Mutational analysis of a minibinder designed against RuvX

An aspartate on a helix of the target stood out at the binding site, where it was paired with both a lysine and an arginine of the starting binder. The target was the Holliday junction resolvase RuvX from Flavobacteriaceae, and the binder was an 88-residue miniprotein. All structures and binding effects described here were computed, and none was measured.

Target sequence: MRTIGIRANPKEIFFAVIEQNKGENTVLVIDKLILPISLSTPDKLNFIRKTIIDIINQYQVTKAGIKITEGNAQSISIERVSIEAVIQELFSSCSVQKYFGGNISKISRLLCIGNNGDFKKIVSGEQIPIGLEFLKDNNDQEREAVLSALAALNL

Starting binder sequence: SLTPPRKTANRPAGGFTNVPRHAVDRAYQEGYLSDEEYAELSGRVDALEEIAENLPDGTAEEYEDLFLQHKALRREAFAIIDAAEAAQ

Folding the sequences together gives this model.
Amino acid sequence: MRTIGIRANPKEIFFAVIEQNKGENTVLVIDKLILPISLSTPDKLNFIRKTIIDIINQYQVTKAGIKITEGNAQSISIERVSIEAVIQELFSSCSVQKYFGGNISKISRLLCIGNNGDFKKIVSGEQIPIGLEFLKDNNDQEREAVLSALAALNL
Amino acid sequence: SLTPPRKTANRPAGGFTNVPRHAVDRAYQEGYLSDEEYAELSGRVDALEEIAENLPDGTAEEYEDLFLQHKALRREAFAIIDAAEAAQ
């Protein structure tokens, strides 16, 4: 069984794919999609949609999660929100059987992390749990993508 | 615990993923590619990455063509992996 976790910004879409096999969890990939700067908004969103669906199909992903913009954030990027909406839409139009779009609280609950502060310390690299030490070599958005893919295992 | 991913070479520039690089490197690491096959496929990934780096202001048609080439190479690498693992 395989999951994808996604963390988007207007320039890059970070994703991680995790395989659970016989009780073992393995990260198959941590990567990003770099968005073409020259495409118009409709062509850019179409490019994102078809590329992410293609990745989901190739890895045979059946569960997916995306970390989304907080509804009450002080600064909201319309472009990031549009990208997040397209990605959530594509979850319902491909082989994905279960999915979430969620904030820090939702991801923390799916991971059984006791509070949002502990989640943030993992993302920042300040306090990475035993068994996840390799994540210290990644950046914040890569770590969020991995945590979202882990959270999706519990859907 | 969580097993980390296999290391791969460079990340692509110019609006694409490193998924074809991951797939080709994995096929080689698992022993599914000869040295000659790896050199050929890796060279094709290098060519795509070079095109992507030099296409920052590409047209929608140029990106679609690059996307199709990227997809074809990725599918080729995964087909080799799938065939080898099905035979085990």
């Amino acid at each position: 069984m395989r999951t994808i976790g996604i963390r988007a910004n207007p320039k890059e879409i970070f994703f991680a794919v995790i395989e659970q096999n016989k009780g073992e969890n393995t990260v198959l990939v941590i990567d990003k999609l770099i968005l073409p700067i020259s495409l118009s908004t409709p062509d850019k969103l179409n490019f994102i949609r078809k590329t992410i669906i293609d990745i989901i199909n190739q890895y045979q992903v059946t569960k997916a999660g995306i970390k989304i913009t907080e509804g009450n954030a002080q600064s909201i990027s319309i472009e990031r929100v549009s990208i997040e909406a397209v990605i959530q839409e594509l979850f319902s139009s491909c082989s994905v059987q279960k999915y979430f779009g969620g904030n820090i609280s939702k991801i923390s609950r799916l991971l059984c992390i006791g509070n949002n502060g502990d989640f943030k310390k993992i993302v920042s690299g300040e306090q990475i749990p035993i068994g996840l030490e390799f994540l210290k070599d990644n950046n914040d958005q890569e770590r969020e993508a991995v945590l979202s893919a882990l959270a999706a295992l519990n859907l | 615990s969580l097993t980390p991913p296999r290391k791969t070479a460079n990340r692509p520039a110019g609006g694409f993923t490193n998924v074809p690089r991951h797939a080709v490197d994995r096929a080689y690491q698992e022993g599914y590619l000869s040295d000659e096959e790896y050199a050929e496929l890796s060279g094709r990934v290098d060519a795509l990455e070079e095109i992507a780096e030099n296409l920052p202001d590409g047209t929608a048609e140029e990106y679609e063509d690059l996307f199709l080439q990227h997809k074809a190479l990725r599918r080729e690498a995964f087909a080799i992996i799938d065939a080898a693992e099905a035979a085990q």

That aspartate, target D54, faced binder helix 3. The binder's long N-terminal loop and the start of helix 1 ran along the target's strands. Each step mutated the working design, meaning the best binder up to that point, and was compared with it.

The first step was G14P, at a loop glycine that only grazed target I34. Introduced into the starting design, it produced a predicted gain in binding and was carried forward. The proline packed against target I34, as did binder R11 and P12, and P12 also reached target K32. Binder R11 lost its salt bridge to target E142, and binder F16 left target F47. Proline probably stiffened the loop while offering a nonpolar ring to the isoleucine.

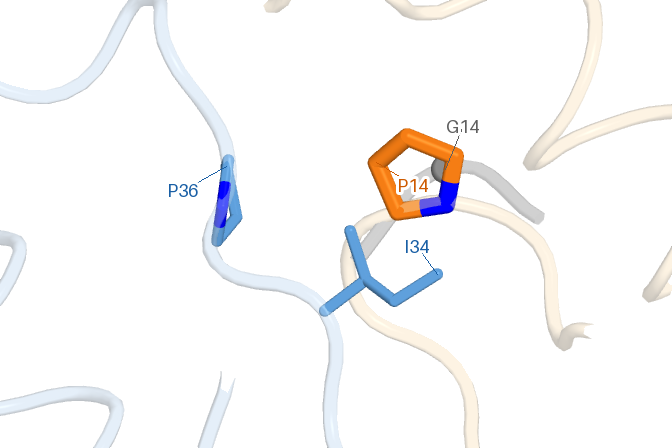
G14P near target I34 and P36, with the old residue in gray, the new one in orange and target residues in blue. These views use one predicted model apiece and draw its polar contacts as dashes; the text counts only contacts that most of the models share.

Step 2 made F67E in helix 3, where the phenylalanine lay against target K50, T51 and D54. Predicted affinity declined, and the mutation was dropped. The glutamate retained contact with T51 but placed a negative charge near D54, and binder R11 and P12 lost some packing. Repulsion and the loss of the broad ring were the likely causes.

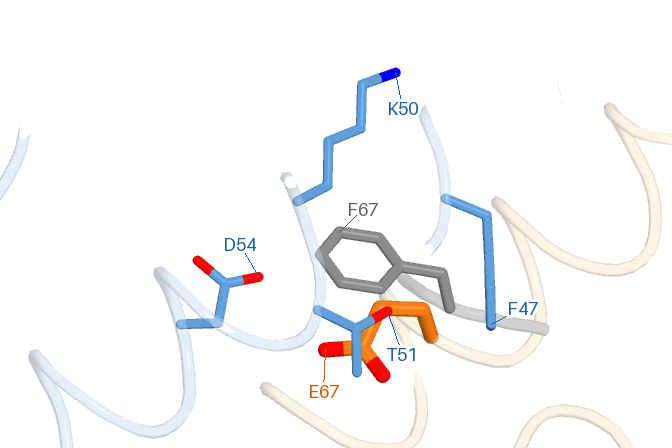
F67E with target F47, K50, T51 and D54.

Step 3 combined L2I/V19I. Binder L2 occupied a largely hydrophobic patch formed by target I18, N25, T26, V27, L132, F134 and L150. V19, in helix 1, touched target F15 and Y59 and made a backbone hydrogen bond to target D31. The pair increased the binder's predicted affinity and entered the working design. I2 kept only N25, L132, F134 and L150, while I19 lost the hydrogen bond but added target I55. The extra carbon at position 19 may have filled its hydrophobic site better, although neither mutation was tested alone.

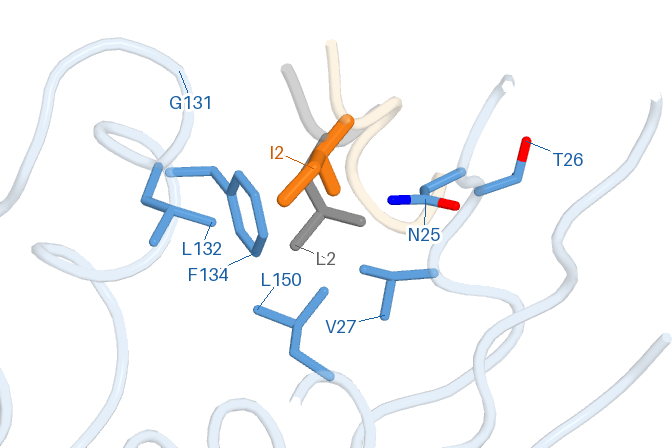
L2I among target N25, V27, L132, F134 and L150.

Step 4 paired N10Y/F78L. Loop residue N10 made only marginal contact with target D31, and F78, in helix 3, rested on target Q58 and Y59. The prediction was strongly unfavorable, and the pair was discarded. No reliable binding pose emerged. Leucine may have covered Y59 less well than an aromatic ring, or tyrosine may have disturbed the loop.

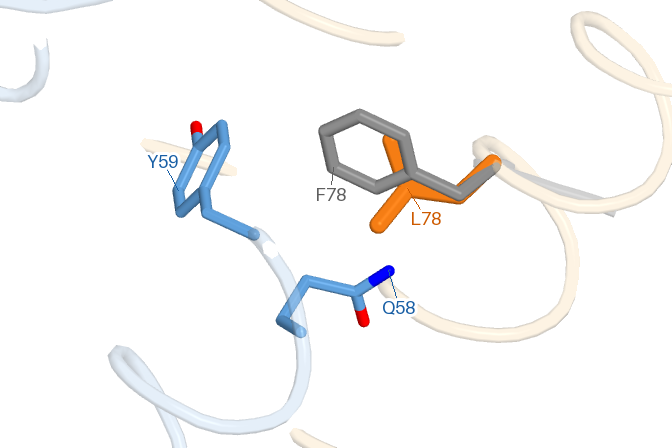
F78L, laid onto the earlier design's pose, beside target Q58 and Y59.

Step 5 made F16K, at a loop position that now only brushed target K32, L33 and I34. The modeled complex suggested tighter binding, and the mutation was retained. The lysine had the same marginal contacts, while binder P14 gained packing on target P36. The contacts did not fully explain the gain, but exchanging an underused hydrophobic ring for a soluble side chain may have helped the loop settle.

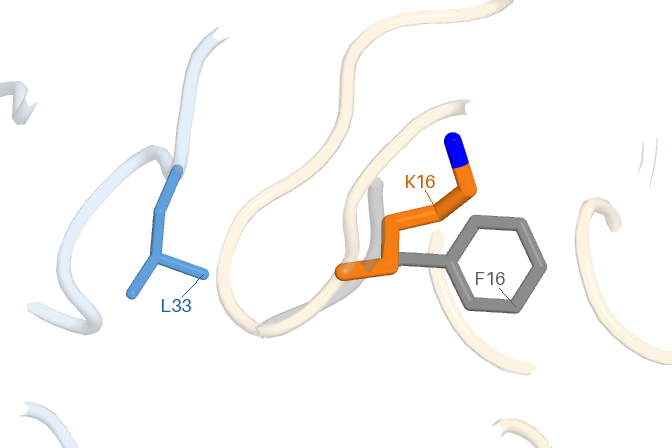
F16K next to target L33.

Step 6 was Y63R, replacing a helix 3 tyrosine that packed against target P36, L39 and F47. Predicted affinity was sharply reduced, and the tyrosine was kept. The variant could not be placed on the target with confidence. A flexible, charged side chain was probably a poor substitute for a large ring in this nonpolar patch.

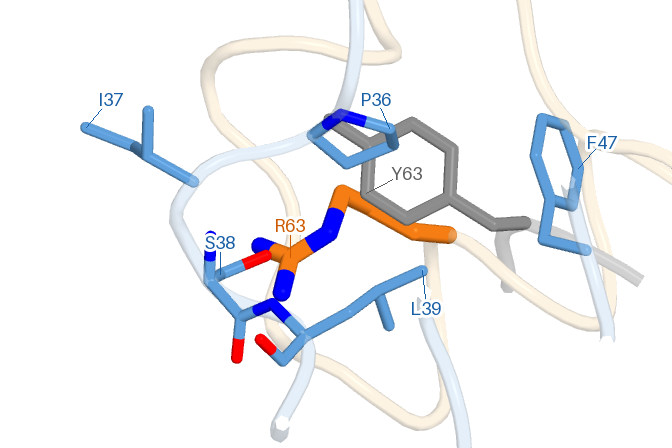
Y63R, superimposed on the earlier design's pose, with target P36, L39 and F47.

Step 7 introduced Y63H/F67W, changing both the tyrosine on that patch and the phenylalanine on target K50, T51 and D54. The pair produced a large predicted loss in binding and was set aside. H63 reached only target P36. W67 packed on target T51, D54 and I55 and hydrogen-bonded to D54, but binder R74 lost its salt bridge to D54 and binder P14 left P36. Histidine may have been too small and polar for its patch, and tryptophan may have disrupted the pairing at D54; their effects were not separated.

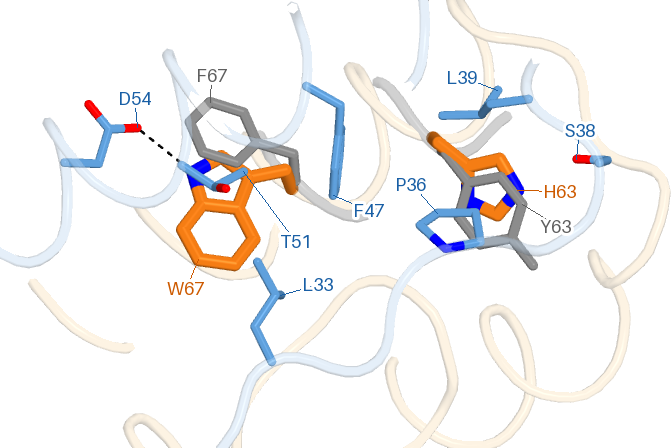
Y63H/F67W with target P36, L39, F47, T51 and D54.

Step 8 combined N18F/P56V. N18, in helix 1, made a backbone hydrogen bond to target D31, and loop residue P56 lay at the fringe of target I37 and S38. Predicted affinity fell far below that of the working design, which was left as it was. There was no dependable pose to inspect. Asparagine often stabilizes the start of a helix and proline restrains a loop, so either mutation could have altered the binder's shape.

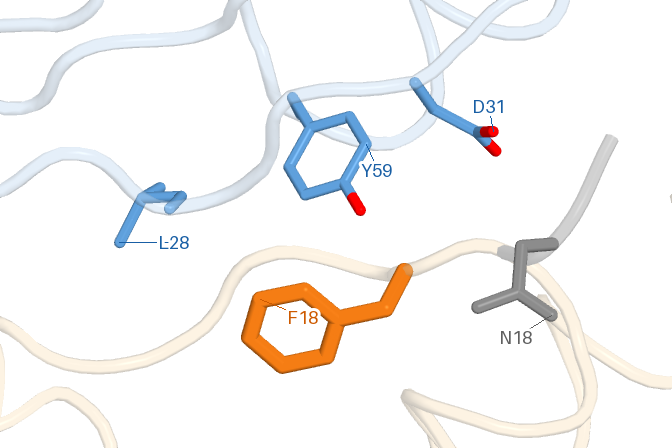
N18F, placed on the earlier design's pose, near target L28, D31 and Y59.

Step 9 made A60L in helix 3, where the alanine touched target D43. The change did not appreciably alter predicted affinity and was not adopted. The leucine kept D43 and added target F47, while binder F67 lost contact with target K50. The gain and the loss may have offset each other.

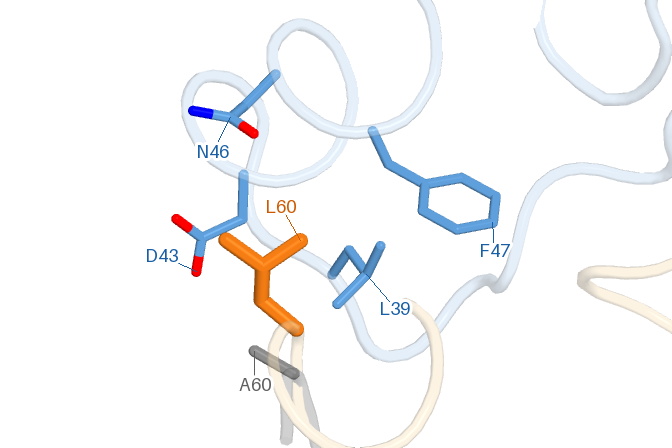
A60L with target L39, D43, N46 and F47.

Step 10 replaced loop prolines with P14Y/P56F. P14 packed on target I34 and P36, whereas P56 scarcely reached target I37 and S38. The computed effect was highly unfavorable, and both prolines stayed. The bound arrangement was too uncertain to interpret. Bulky rings in place of prolines may have loosened the loops or crowded the interface. P56 had been replaced here and in step 8, but never alone, so its role remained open.

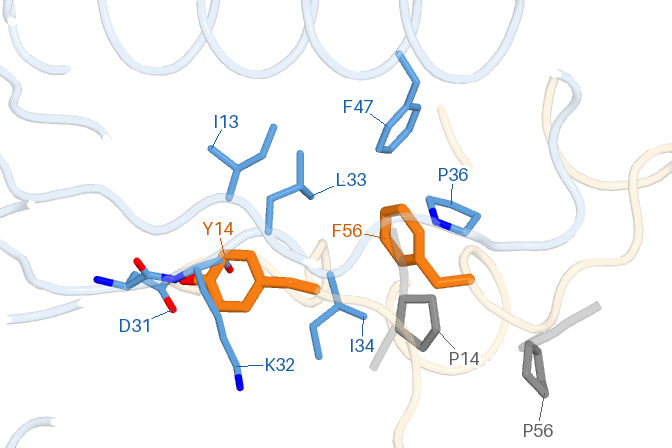
P14Y/P56F, laid onto the earlier design's pose, with target K32, L33, I34, P36 and F47.

Step 11 made A60P/E64G in helix 3. A60 contacted target D43, and E64 formed a salt bridge with target K50. Modeling suggested much weaker binding, and the pair was rejected. No trustworthy pose was obtained. Glycine could not form the salt bridge, and both glycine and proline can destabilize a helix, so the variant may have lost structure as well as charge pairing.

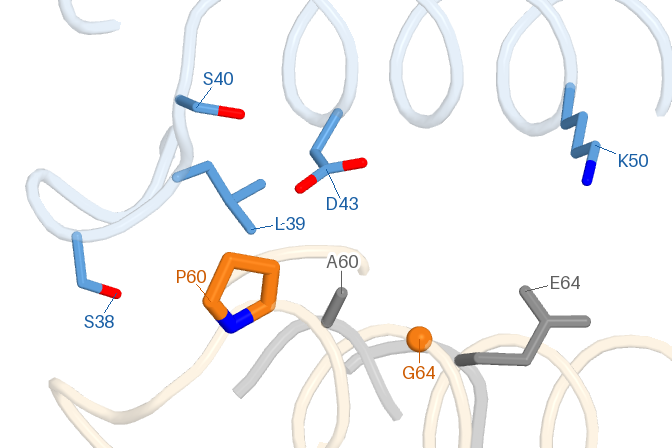
A60P/E64G near target L39, D43 and K50.

Step 12 combined P5R/E64K. Loop residue P5 sat against target V27, I30 and F134, and E64 was the partner of target K50. Expected affinity was greatly reduced, and neither mutation was kept. R5 gave up the proline's packing for contact with target L28 and a backbone hydrogen bond to target V27, and binder S1 gained a backbone bond to target N25. K64 had no persistent target contact. The added bonds apparently did not compensate for the lost hydrophobic packing, the charge reversal, or both.

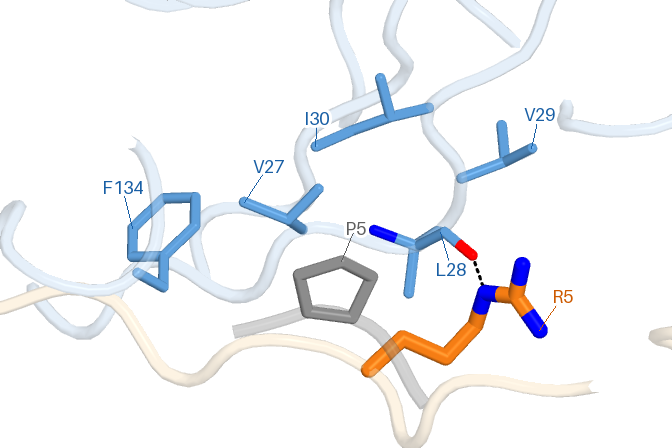
P5R with target V27, L28, I30 and F134.

Step 13 introduced A60Y/K71H in helix 3. A60 lay against target D43, while K71 packed on target D54 and formed a salt bridge with it. The mutations produced a large loss in predicted binding and were not carried forward. Y60 packed on target L39 and D43 and hydrogen-bonded to target N46 and K50. H71 still touched D54, but a hydrogen bond replaced the salt bridge. Since position 60 had tolerated leucine, the mostly neutral histidine was a plausible cause, though the bulkier tyrosine could not be excluded.

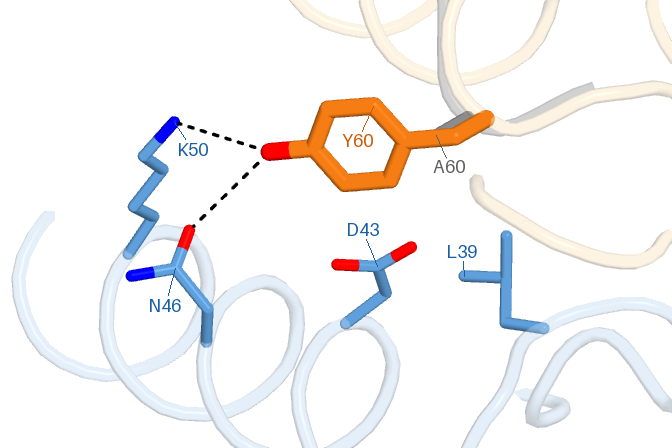
A60Y with target L39, D43, N46 and K50.

Step 14 was G15V, at a loop glycine whose backbone hydrogen-bonded to that of target I34. Predicted affinity declined steeply, and the glycine was retained. The variant had no well-defined pose. A branched side chain probably could not fit the space, or adopt the backbone conformation, that this hydrogen bond required.

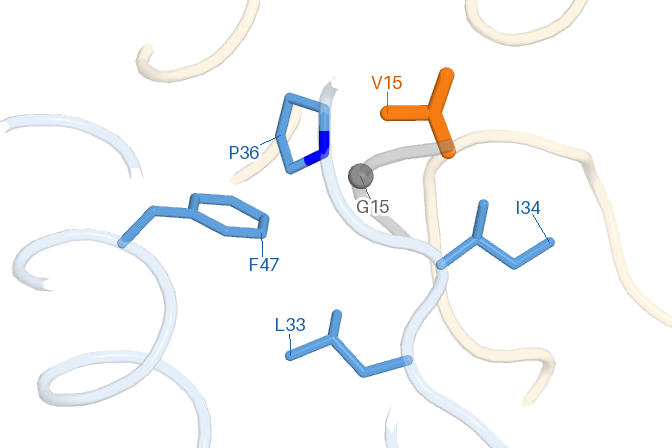
G15V beside target L33, I34, P36 and F47.

Step 15 made A13Q, at a loop alanine in only slight contact with target I34. The binder's predicted affinity was essentially unaltered, and the alanine stayed. The glutamine was equally peripheral, although binder P12 gained packing on target K32. This side chain probably faced mostly solvent.

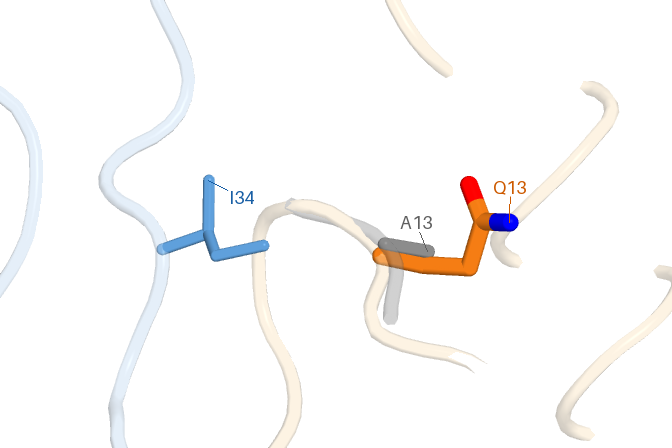
A13Q near target I34.

Step 16 paired P14M/I19M. P14 rested on target I34 and P36, and I19 on target F15, I55 and Y59. The predicted effect was strongly unfavorable, and the working design was unchanged. Both methionines kept these contacts: M14 added target I37, and M19 added target Q58 and a backbone hydrogen bond to target D31. Binder P12 and K16 also gained contacts. The contacts therefore did not explain the loss, which may have reflected the cost of ordering flexible methionines in place of more rigid residues.

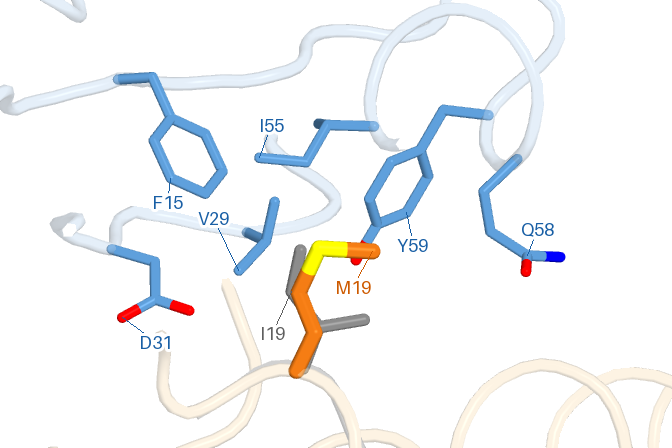
I19M among target F15, D31, I55, Q58 and Y59.

Step 17 combined the loop mutations P4E/T17L. P4 packed on target F134, and T17 on target F15. The modeled complex indicated looser binding, and the pair was dropped. L17 kept F15 and added target L33, but E4 made no stable contact, and binder P5 lost target I30 and F134. Release of the N-terminal segment from its hydrophobic patch seemed the likelier cause, although neither mutation was isolated.

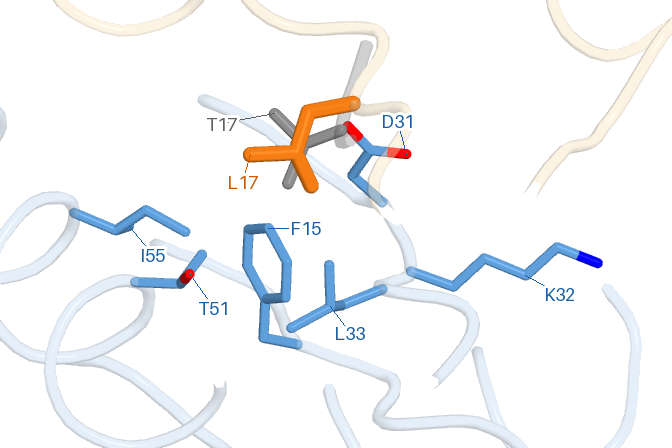
T17L with target F15, K32, L33 and I55.

The best design overall was the one reached at step 5, carrying L2I/G14P/F16K/V19I. It was predicted to bind far better than the starting design, and its interface was modeled with confidence.

Final binder sequence: SITPPRKTANRPAPGKTNIPRHAVDRAYQEGYLSDEEYAELSGRVDALEEIAENLPDGTAEEYEDLFLQHKALRREAFAIIDAAEAAQ

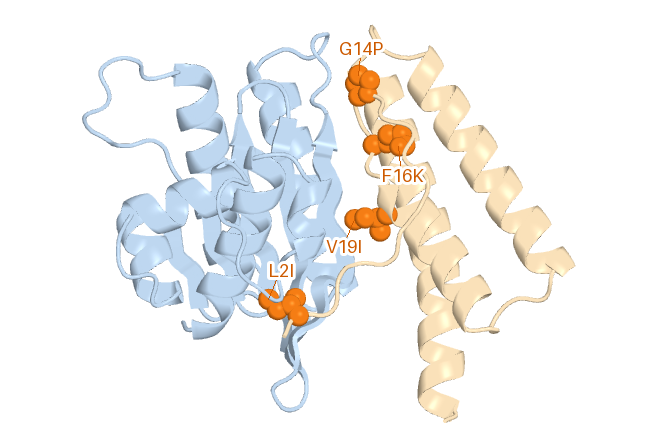
The final complex, with the target in pale blue, the binder in pale orange and the side chains that differ from the start as orange spheres.

Taken together, the predictions favored compact nonpolar residues along the binder's N-terminal loop and helix 1. Binder I2, P4 and P5 covered the patch around target F134, P14 rested on target I34 and P36, and I19 packed against target F15, I55 and Y59. Backbone hydrogen bonds ran from binder T3 to target N25 and V27, from G15 to target I34, from N18 to target D31 and from G58 to target S38. Glycine was preferred to valine at position 15, and lysine to phenylalanine at position 16.

On helix 3, the predictions favored aromatic rings combined with complementary charges: binder Y63 on target P36, L39 and F47, F67 on target K50, T51 and D54, and F78 on target Q58 and Y59. An acidic residue at position 64 met target K50, and basic residues at 71 and 74 met target D54. Support for several of these preferences came only from paired mutations. Positions 13 and 60 accepted glutamine and leucine, respectively, without predicted benefit. The predictions argued against placing negative charge beside D54, putting charged residues on the nonpolar patches, breaking the helix 3 salt bridges, and exchanging the compact loop residues at the interface for long or bulky ones, even where contacts were added.